# A helical minibinder against an XRE family regulator

The target, an XRE family transcriptional regulator from Pseudonocardiaceae (possibly a single domain of it): MGDIEPTHVDLLISKYANGRSIAEIERENGLTAGALGHHLKPSQRGGAPKFEVLMRFVAALDAPLREVSSAFFADAGAAMDGGEPLPPRAVRLTEQYLGLDPTRRRIADRMIQALVDDQTAETR

The starting minibinder, of 66 residues: SEEEEEEMIEEFDRLAAEFESEDELAKEFVEFLKDILKNMPPETREPYIKYLIEMVKDLREWMKKQ

Modelled complex:
């Protein structure tokens, strides 16, 4: 139940929705109900998204094609291969890490290593 | 296999070249796909290149509909 993590597309929508629900965005753009929401279901991301779908999100969200495509590709790639193991939270953490200056990066490295070492000692 | 991957990369390149004289949107999307392939980790590349090929074919079909 509470194990659903945000997908890359979920994060894209959060960025461009400006507080609107998907249903509101559909109505504002003259789309039938579910025209966007259907493609947000996990069952609909097991295959390649159609270019038409990408363009629908581009127009409805007023978002760059590159960002829309990147989000759908990241989610589709994970589904198609049984998973590249980088969940969206790990992608976010990587971005946060790269935003740190070199001094803080080294601190973060040591903190993560300490947690890894602690976990390893506990499970042995 | 490495041979299969190289053949698929060549197929992708051939398909992508069809859009070099197309409008800005099609070129932008194709360049995005090329960037994806360029930055793909080696262990995930082969399955993902099949996906990229499907996307270029899908773009081609979409453009025929326009």
């Amino acid at each position: 139940m509470g194990d659903i993590e945000p997908t890359h597309v979920d994060l894209l929508i959060s960025k461009y929705a400006n507080g609107r629900s998907i249903a509101e965005i559909e109505r504002e753009n003259g789309l039938t109900a579910g025209a966007l929401g259907h493609h947000l279901k996990p069952s609909q991301r097991g295959g390649a998204p159609k270019f038409e779908v990408l363009m629908r999100f581009v127009a409805a969200l007023d978002a760059p094609l590159r960002e829309v495509s990147s989000a759908f590709f990241a989610d589709a790639g994970a589904a198609m291969d049984g998973g590249e193991p980088l969940p969206p939270r790990a992608v976010r953490l990587t971005e946060q890490y790269l935003g740190l200056d070199p001094t803080r990066r080294r601190i973060a490295d040591r903190m993560i290593q300490a947690l890894v070492d602690d976990q390893t000692a506990e499970t042995r | 296999s490495e041979e299969e991957e190289e053949e698929m990369i060549e197929e992708f390149d051939r398909l992508a070249a069809e859009f070099e004289s197309e409008d800005e949107l099609a070129k932008e999307f194709v360049e995005f796909l090329k960037d994806i392939l360029k930055n793909m980790p080696p262990e995930t590349r082969e399955p993902y290149i099949k996906y990229l090929i499907e996307m270029v074919k899908d773009l081609r079909e979409w453009m025929k509909k326009q």

The site was a largely helical surface of the target, with a nonpolar patch formed by Phe51, Leu54, Leu65 and Phe73. Around it lay Arg66, Glu52 and a loop running from Gly47 to Lys50. The binder covered this surface with its helices 2 and 3. However plausible, all structures and binding effects described here were computed, not measured. Each mutant was built from, and compared with, the best design so far, called the incumbent.

## The loop edge and the nonpolar patch

Modeling suggested that, with tryptophan in place of Asp58, the binder lost much of its affinity. Asp58, on helix 3, had rested against the target's Lys50, and the mutant had no reliable placement. A bulky indole may have been a poor substitute for a small acid beside a lysine.

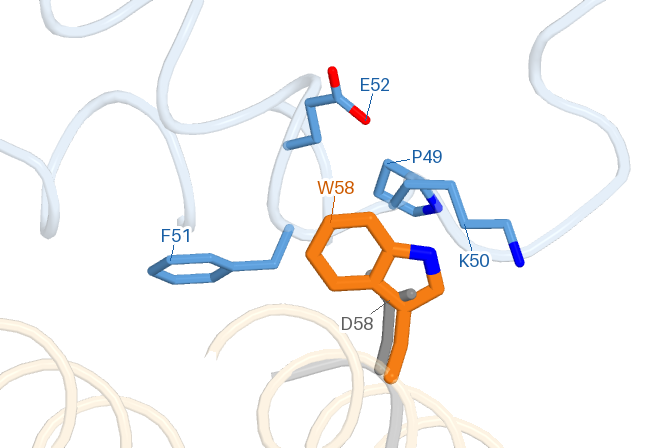
Tryptophan in place of Asp58, overlaid on the earlier pose near the target's Lys50 and Phe51, with the old side chain gray, the new one orange and target residues blue. Dashes in these pictures mark polar contacts in a single prediction; only those that persist from model to model count as bonds in the text.

One would expect the mutant with glutamate in place of Phe29 and tyrosine in place of Asp35 to bind far more weakly. On helix 2, Phe29 had nestled among the target's Phe51, Leu54, Leu65, Ser69 and Phe73, while Asp35 formed a salt bridge with its Arg66. No credible complex emerged. Either burying a charge or losing the ion pair could have been responsible.

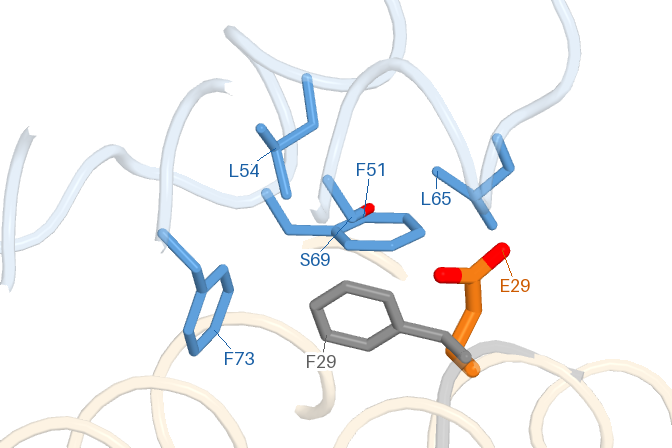
Glutamate in place of Phe29, overlaid on the earlier pose near the target's Phe51, Leu54 and Phe73.

With lysine in place of Pro47 and tryptophan in place of Asp58, the binder was predicted to hold the target much less firmly. Pro47, on helix 3, had touched the target's Asp81. A lysine might have paired with that acid, but the pose was uncertain, and Trp58 had already been enough to cause such a loss.

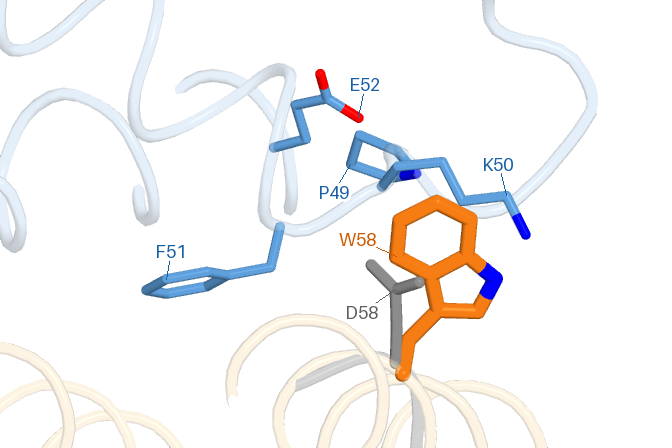
Tryptophan in place of Asp58 in the double mutant, overlaid on the earlier pose beside the target's Lys50 and Phe51.

The mutant with phenylalanine in place of Leu33 was predicted to bind far worse than the incumbent. Leu33, on helix 2, had lain against the target's Phe73. Although the mutation preserved nonpolar character, no dependable pose was found, suggesting too little room for a rigid ring.

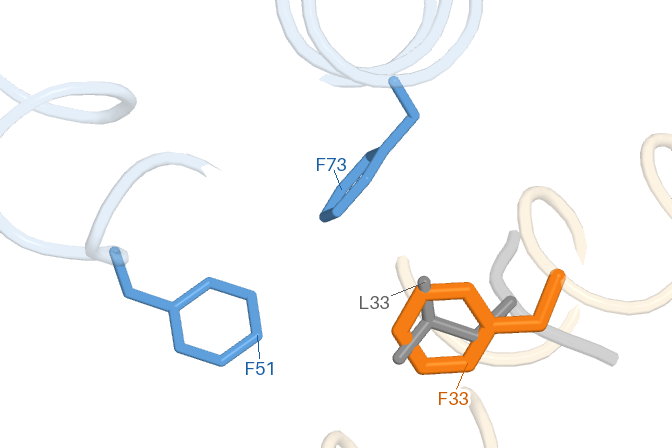
Phenylalanine in place of Leu33, with the target's Phe51 and Phe73.

## Helix 3 and the rim of the site

Asparagine in place of Tyr51 seemed to leave predicted complex formation about unchanged. The tyrosine, on helix 3, had spread across the target's Ala48, Pro49, Phe73, Ala76 and Met80, whereas the short amide made no lasting contact. The binder's Tyr48 gained a hydrogen bond to the backbone of the target's Ala76, perhaps in compensation. The mutation was not kept, but it showed that a well-connected residue could be dispensable in the model.

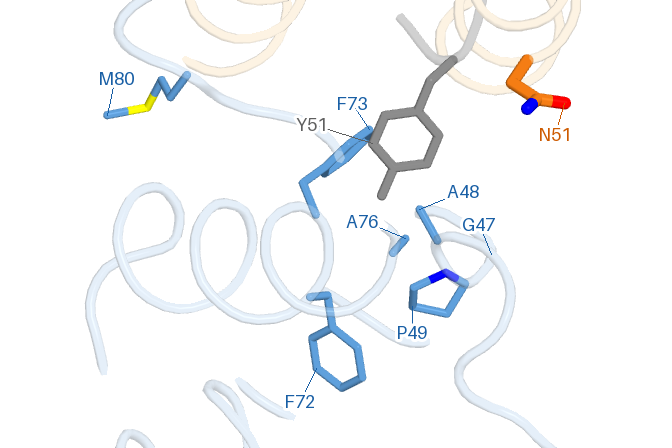
Asparagine in place of Tyr51, with the target's Ala48, Pro49, Phe73, Ala76 and Met80.

In the model, alanine in place of Asp58 together with tyrosine in place of Trp62 sharply reduced affinity. These helix 3 residues had met the target's Lys50 and its Phe51 and Glu52, respectively, and the mutant could not be placed with confidence. Both side chains shrank, plausibly leaving this edge poorly covered, though their effects could not be separated.

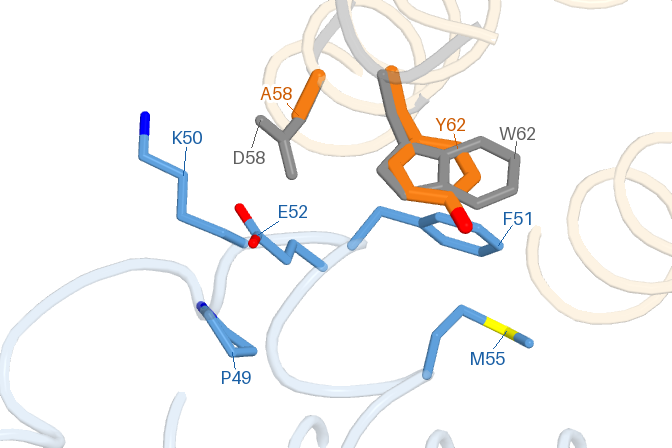
Tyrosine in place of Trp62 and alanine in place of Asp58, overlaid on the earlier pose near the target's Lys50, Phe51 and Glu52.

Lysine in place of Glu28 would be expected to weaken binding. Glu28, on helix 2, had only grazed the target's Arg66, yet the mutant lacked a convincing pose. Reversing the charge may have turned a loose attraction into repulsion.

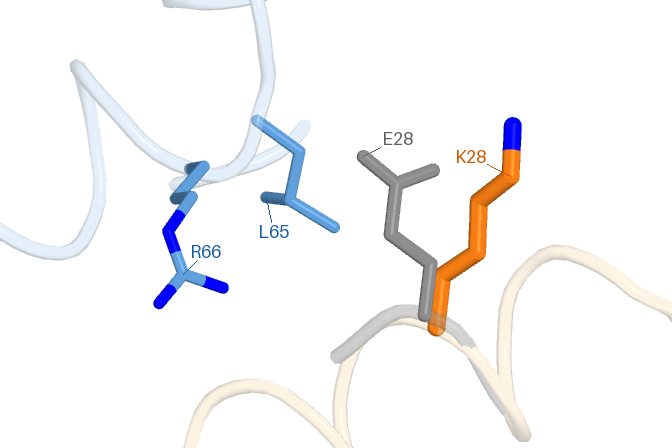
Lysine in place of Glu28, with the target's Leu65 and Arg66.

With isoleucine in place of Leu52 and methionine in place of Glu54, the modeled binder held the target about as firmly as before. On helix 3, Leu52 had touched the target's Phe73, and Glu54 had brushed its Ala48. Neither replacement kept a steady contact, while the binder's Tyr51 gained a hydrogen bond to the Ala48 backbone. Both positions appeared peripheral, and the incumbent stayed.

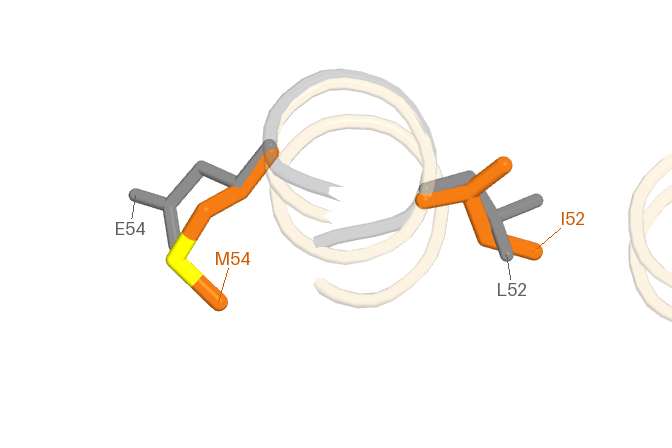
Isoleucine in place of Leu52 and methionine in place of Glu54, with the old binder overlaid on the new pose and no target residue near enough to draw.

The mutant with glutamate in place of Asp35 and phenylalanine in place of Leu59 was computed to bind worse than the incumbent. Asp35 had paired with the target's Arg66, and Leu59, on helix 3, had leaned on its Phe51. No trustworthy pose remained. Because glutamate preserved the charge, crowding by the new ring was the likelier cause, though it was not tested alone.

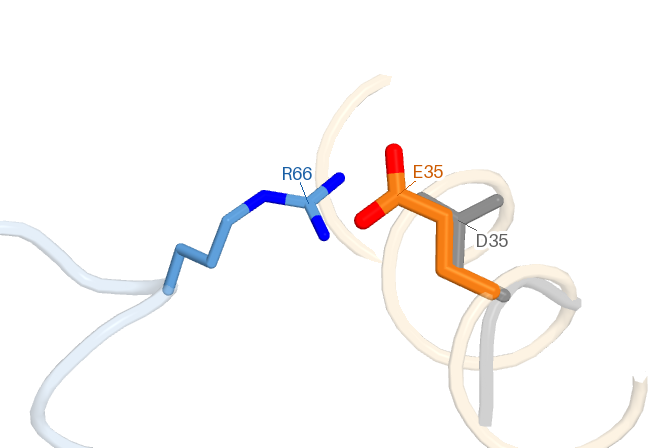
Glutamate in place of Asp35, overlaid on the earlier pose beside the target's Arg66.

## The face of helix 2 and its neighbors

Asparagine in place of Glu28, with lysine in place of Phe29, seemed in the model to strongly disfavor complex formation. The pair removed an acid near the target's Arg66 and directed a charge at its nonpolar patch, and the binder found no settled position. Burying that charge was a plausible cost, although the mutations were not separated.

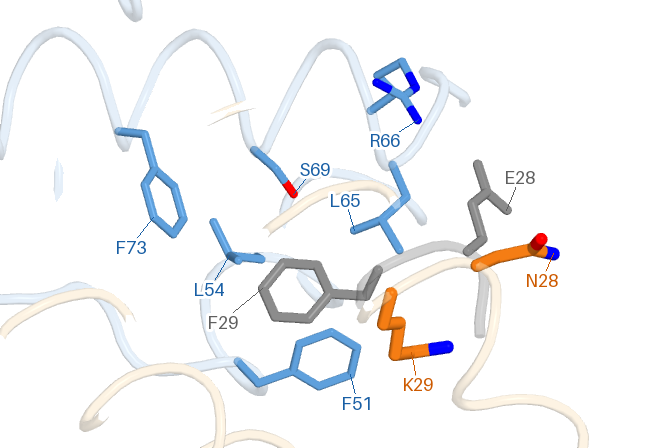
Lysine in place of Phe29 and asparagine in place of Glu28, overlaid on the earlier pose near the target's Phe51, Arg66 and Phe73.

Modeling suggested a loss of affinity with tryptophan in place of Phe29 and glutamate in place of Asp58. Both preserved the chemistry but added size, against the target's nonpolar patch and Lys50, respectively. The pose was unreliable, and either residue may have outgrown its space.

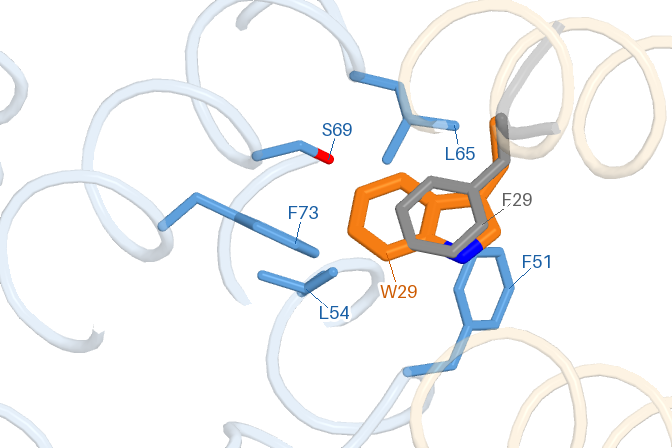
Tryptophan in place of Phe29, overlaid on the earlier pose among the target's Phe51, Leu54, Leu65 and Phe73.

One would expect tyrosine in place of Leu33 to make binding much weaker. As with phenylalanine, an aromatic ring replaced the leucine that had met the target's Phe73, and no firm placement resulted. The agreement between these single mutants pointed to size and shape more than to the hydroxyl.

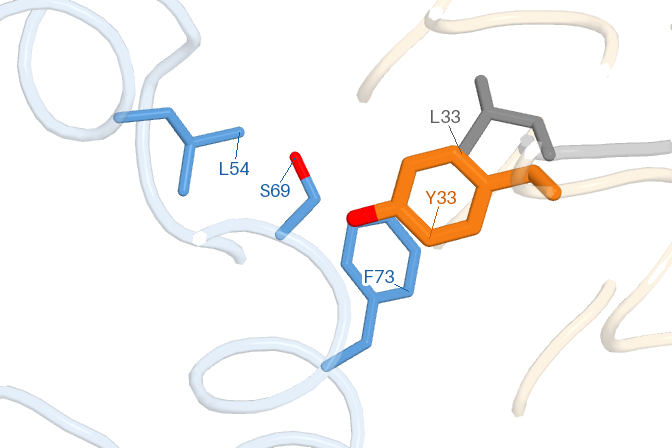
Tyrosine in place of Leu33, overlaid on the earlier pose near the target's Leu54, Ser69 and Phe73.

With glutamate in place of Asp35 and phenylalanine in place of Tyr51, the binder's predicted hold was about as firm as the incumbent's. Glu35 maintained the salt bridge to the target's Arg66. The new ring still met the target's Ala48, Phe73, Ala76 and Met80, exchanging Pro49 for Gly47. Neither the acid's exact length nor the hydroxyl appeared critical, and neither mutation was retained.

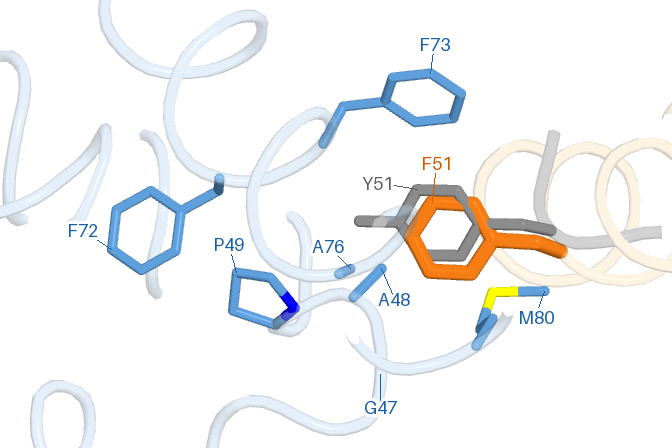
Phenylalanine in place of Tyr51, with the target's Gly47, Ala48, Phe73, Ala76 and Met80.

Relative to the incumbent, the mutant with tryptophan in place of Phe29 and leucine in place of Phe32 was predicted to bind worse. Phe32, on helix 2, had covered the target's Arg66, Ser69, Ser70 and Phe73. Enlarging one side chain while trimming its neighbor gave no credible complex. Trp29 had now appeared in both this and an earlier predicted loss, but never alone.

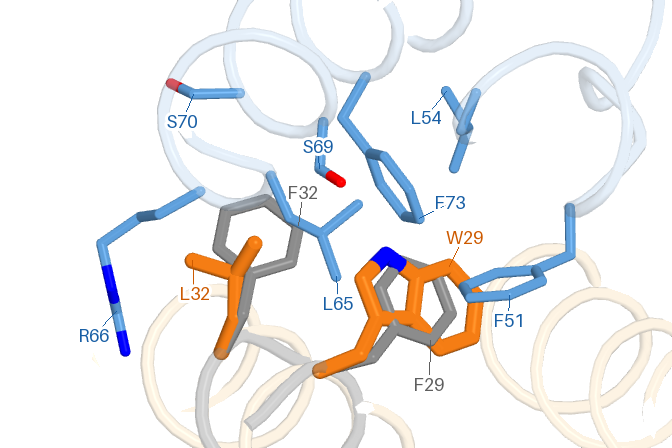
Tryptophan in place of Phe29 and leucine in place of Phe32, overlaid on the earlier pose near the target's Phe51, Arg66 and Phe73.

## Around the target's Phe51

Tyrosine in place of Phe29, with lysine in place of Met55, seemed in the model to strongly favor complex formation. Tyr29 kept the contacts with the target's Phe51, Leu54, Ser69 and Phe73, while the binder's Glu28 took over at Leu65. On helix 3, Met55 had touched the target's Leu54 and Phe73. Lys55 lay along Phe73 and Ala48 and formed hydrogen bonds to the backbone of Ala48 and Pro49. The binder's Tyr51 also bonded to the Ala48 backbone, and its Leu52 left Phe73.

Lysine's nonpolar stem and hydrogen-donating tip plausibly suited this boundary between patch and loop, but neither mutation could be credited alone. Both were carried forward in the new incumbent.

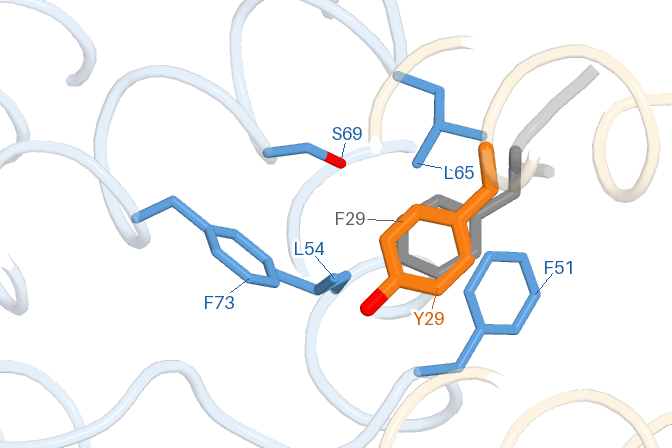
Tyrosine in place of Phe29, with the target's Phe51, Leu54, Leu65, Ser69 and Phe73.

Modeling suggested that, with isoleucine in place of Tyr29 and tyrosine in place of Glu43, the binder lost much of that affinity. No reliable pose was found. Glu43, on helix 3, had made no persistent contact in the incumbent, so suspicion fell mainly on position 29, where a branched side chain may not have filled the ring's space.

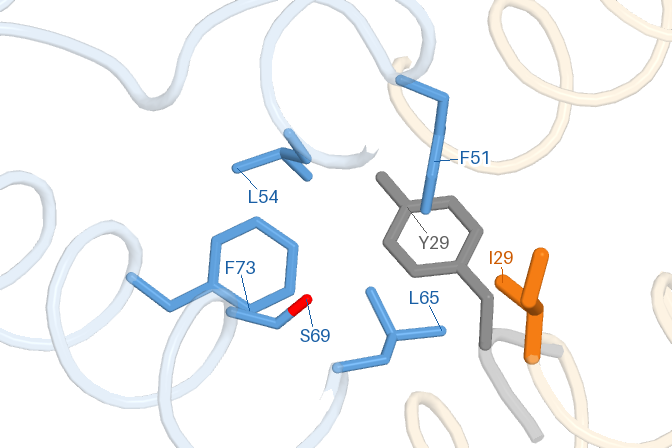
Isoleucine in place of Tyr29, with the target's Phe51, Leu54, Ser69 and Phe73.

One would expect the mutant with proline in place of Leu25 to bind more tightly than the incumbent. Leu25, on helix 2, had touched the target's Met55 and Leu65, whereas proline met Met55 and Phe51. Proline often disrupts helices, but here its compact ring may have fitted closely or stiffened the backbone; the contacts alone did not settle why. This mutant became the incumbent.

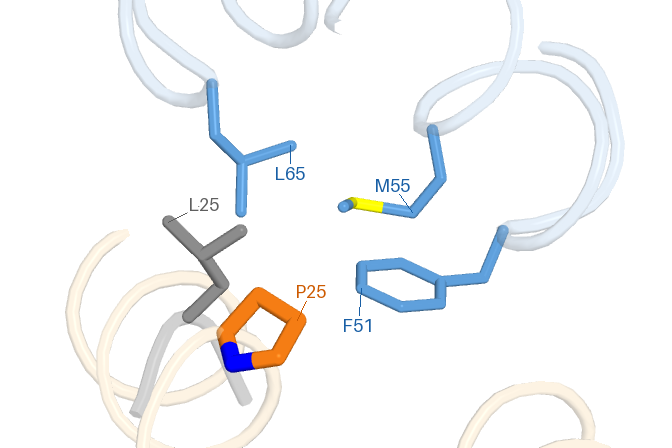
Proline in place of Leu25, with the target's Phe51, Met55 and Leu65.

## What the target wants from a binder

The best design combined Pro25, Tyr29 and Lys55, with a confidently modeled interface and far better predicted binding than the start.

Its sequence: SEEEEEEMIEEFDRLAAEFESEDEPAKEYVEFLKDILKNMPPETREPYIKYLIEKVKDLREWMKKQ

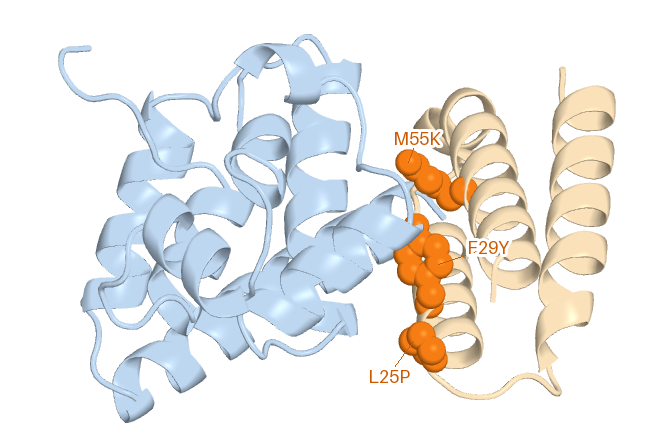
The final complex, with the target pale blue, the binder pale orange and side chains that differ from the start as orange spheres.

The predictions favored a closely fitted nonpolar center. Binder position 29 did best with a six-membered aromatic ring against the target's Phe51, Leu54 and Phe73, supported by the binder's Phe32 and Leu33. Around the target's Phe51, they favored proline at binder position 25, with Leu59 and Trp62 left intact.

At the rim, the favored binder had acids at 28 and 35 near the target's Arg66, aspartate at 58 beside its Lys50, and Lys55, introduced together with Tyr29, bonding to its loop backbone. Binder positions 51, 52 and 54 tolerated the changes tried.

The clearest things to avoid, by these predictions, were aromatic rings at binder position 33, tryptophan at 58 and lysine at 28. Charged residues, isoleucine and tryptophan at 29 also fared poorly, although each was seen only alongside another mutation.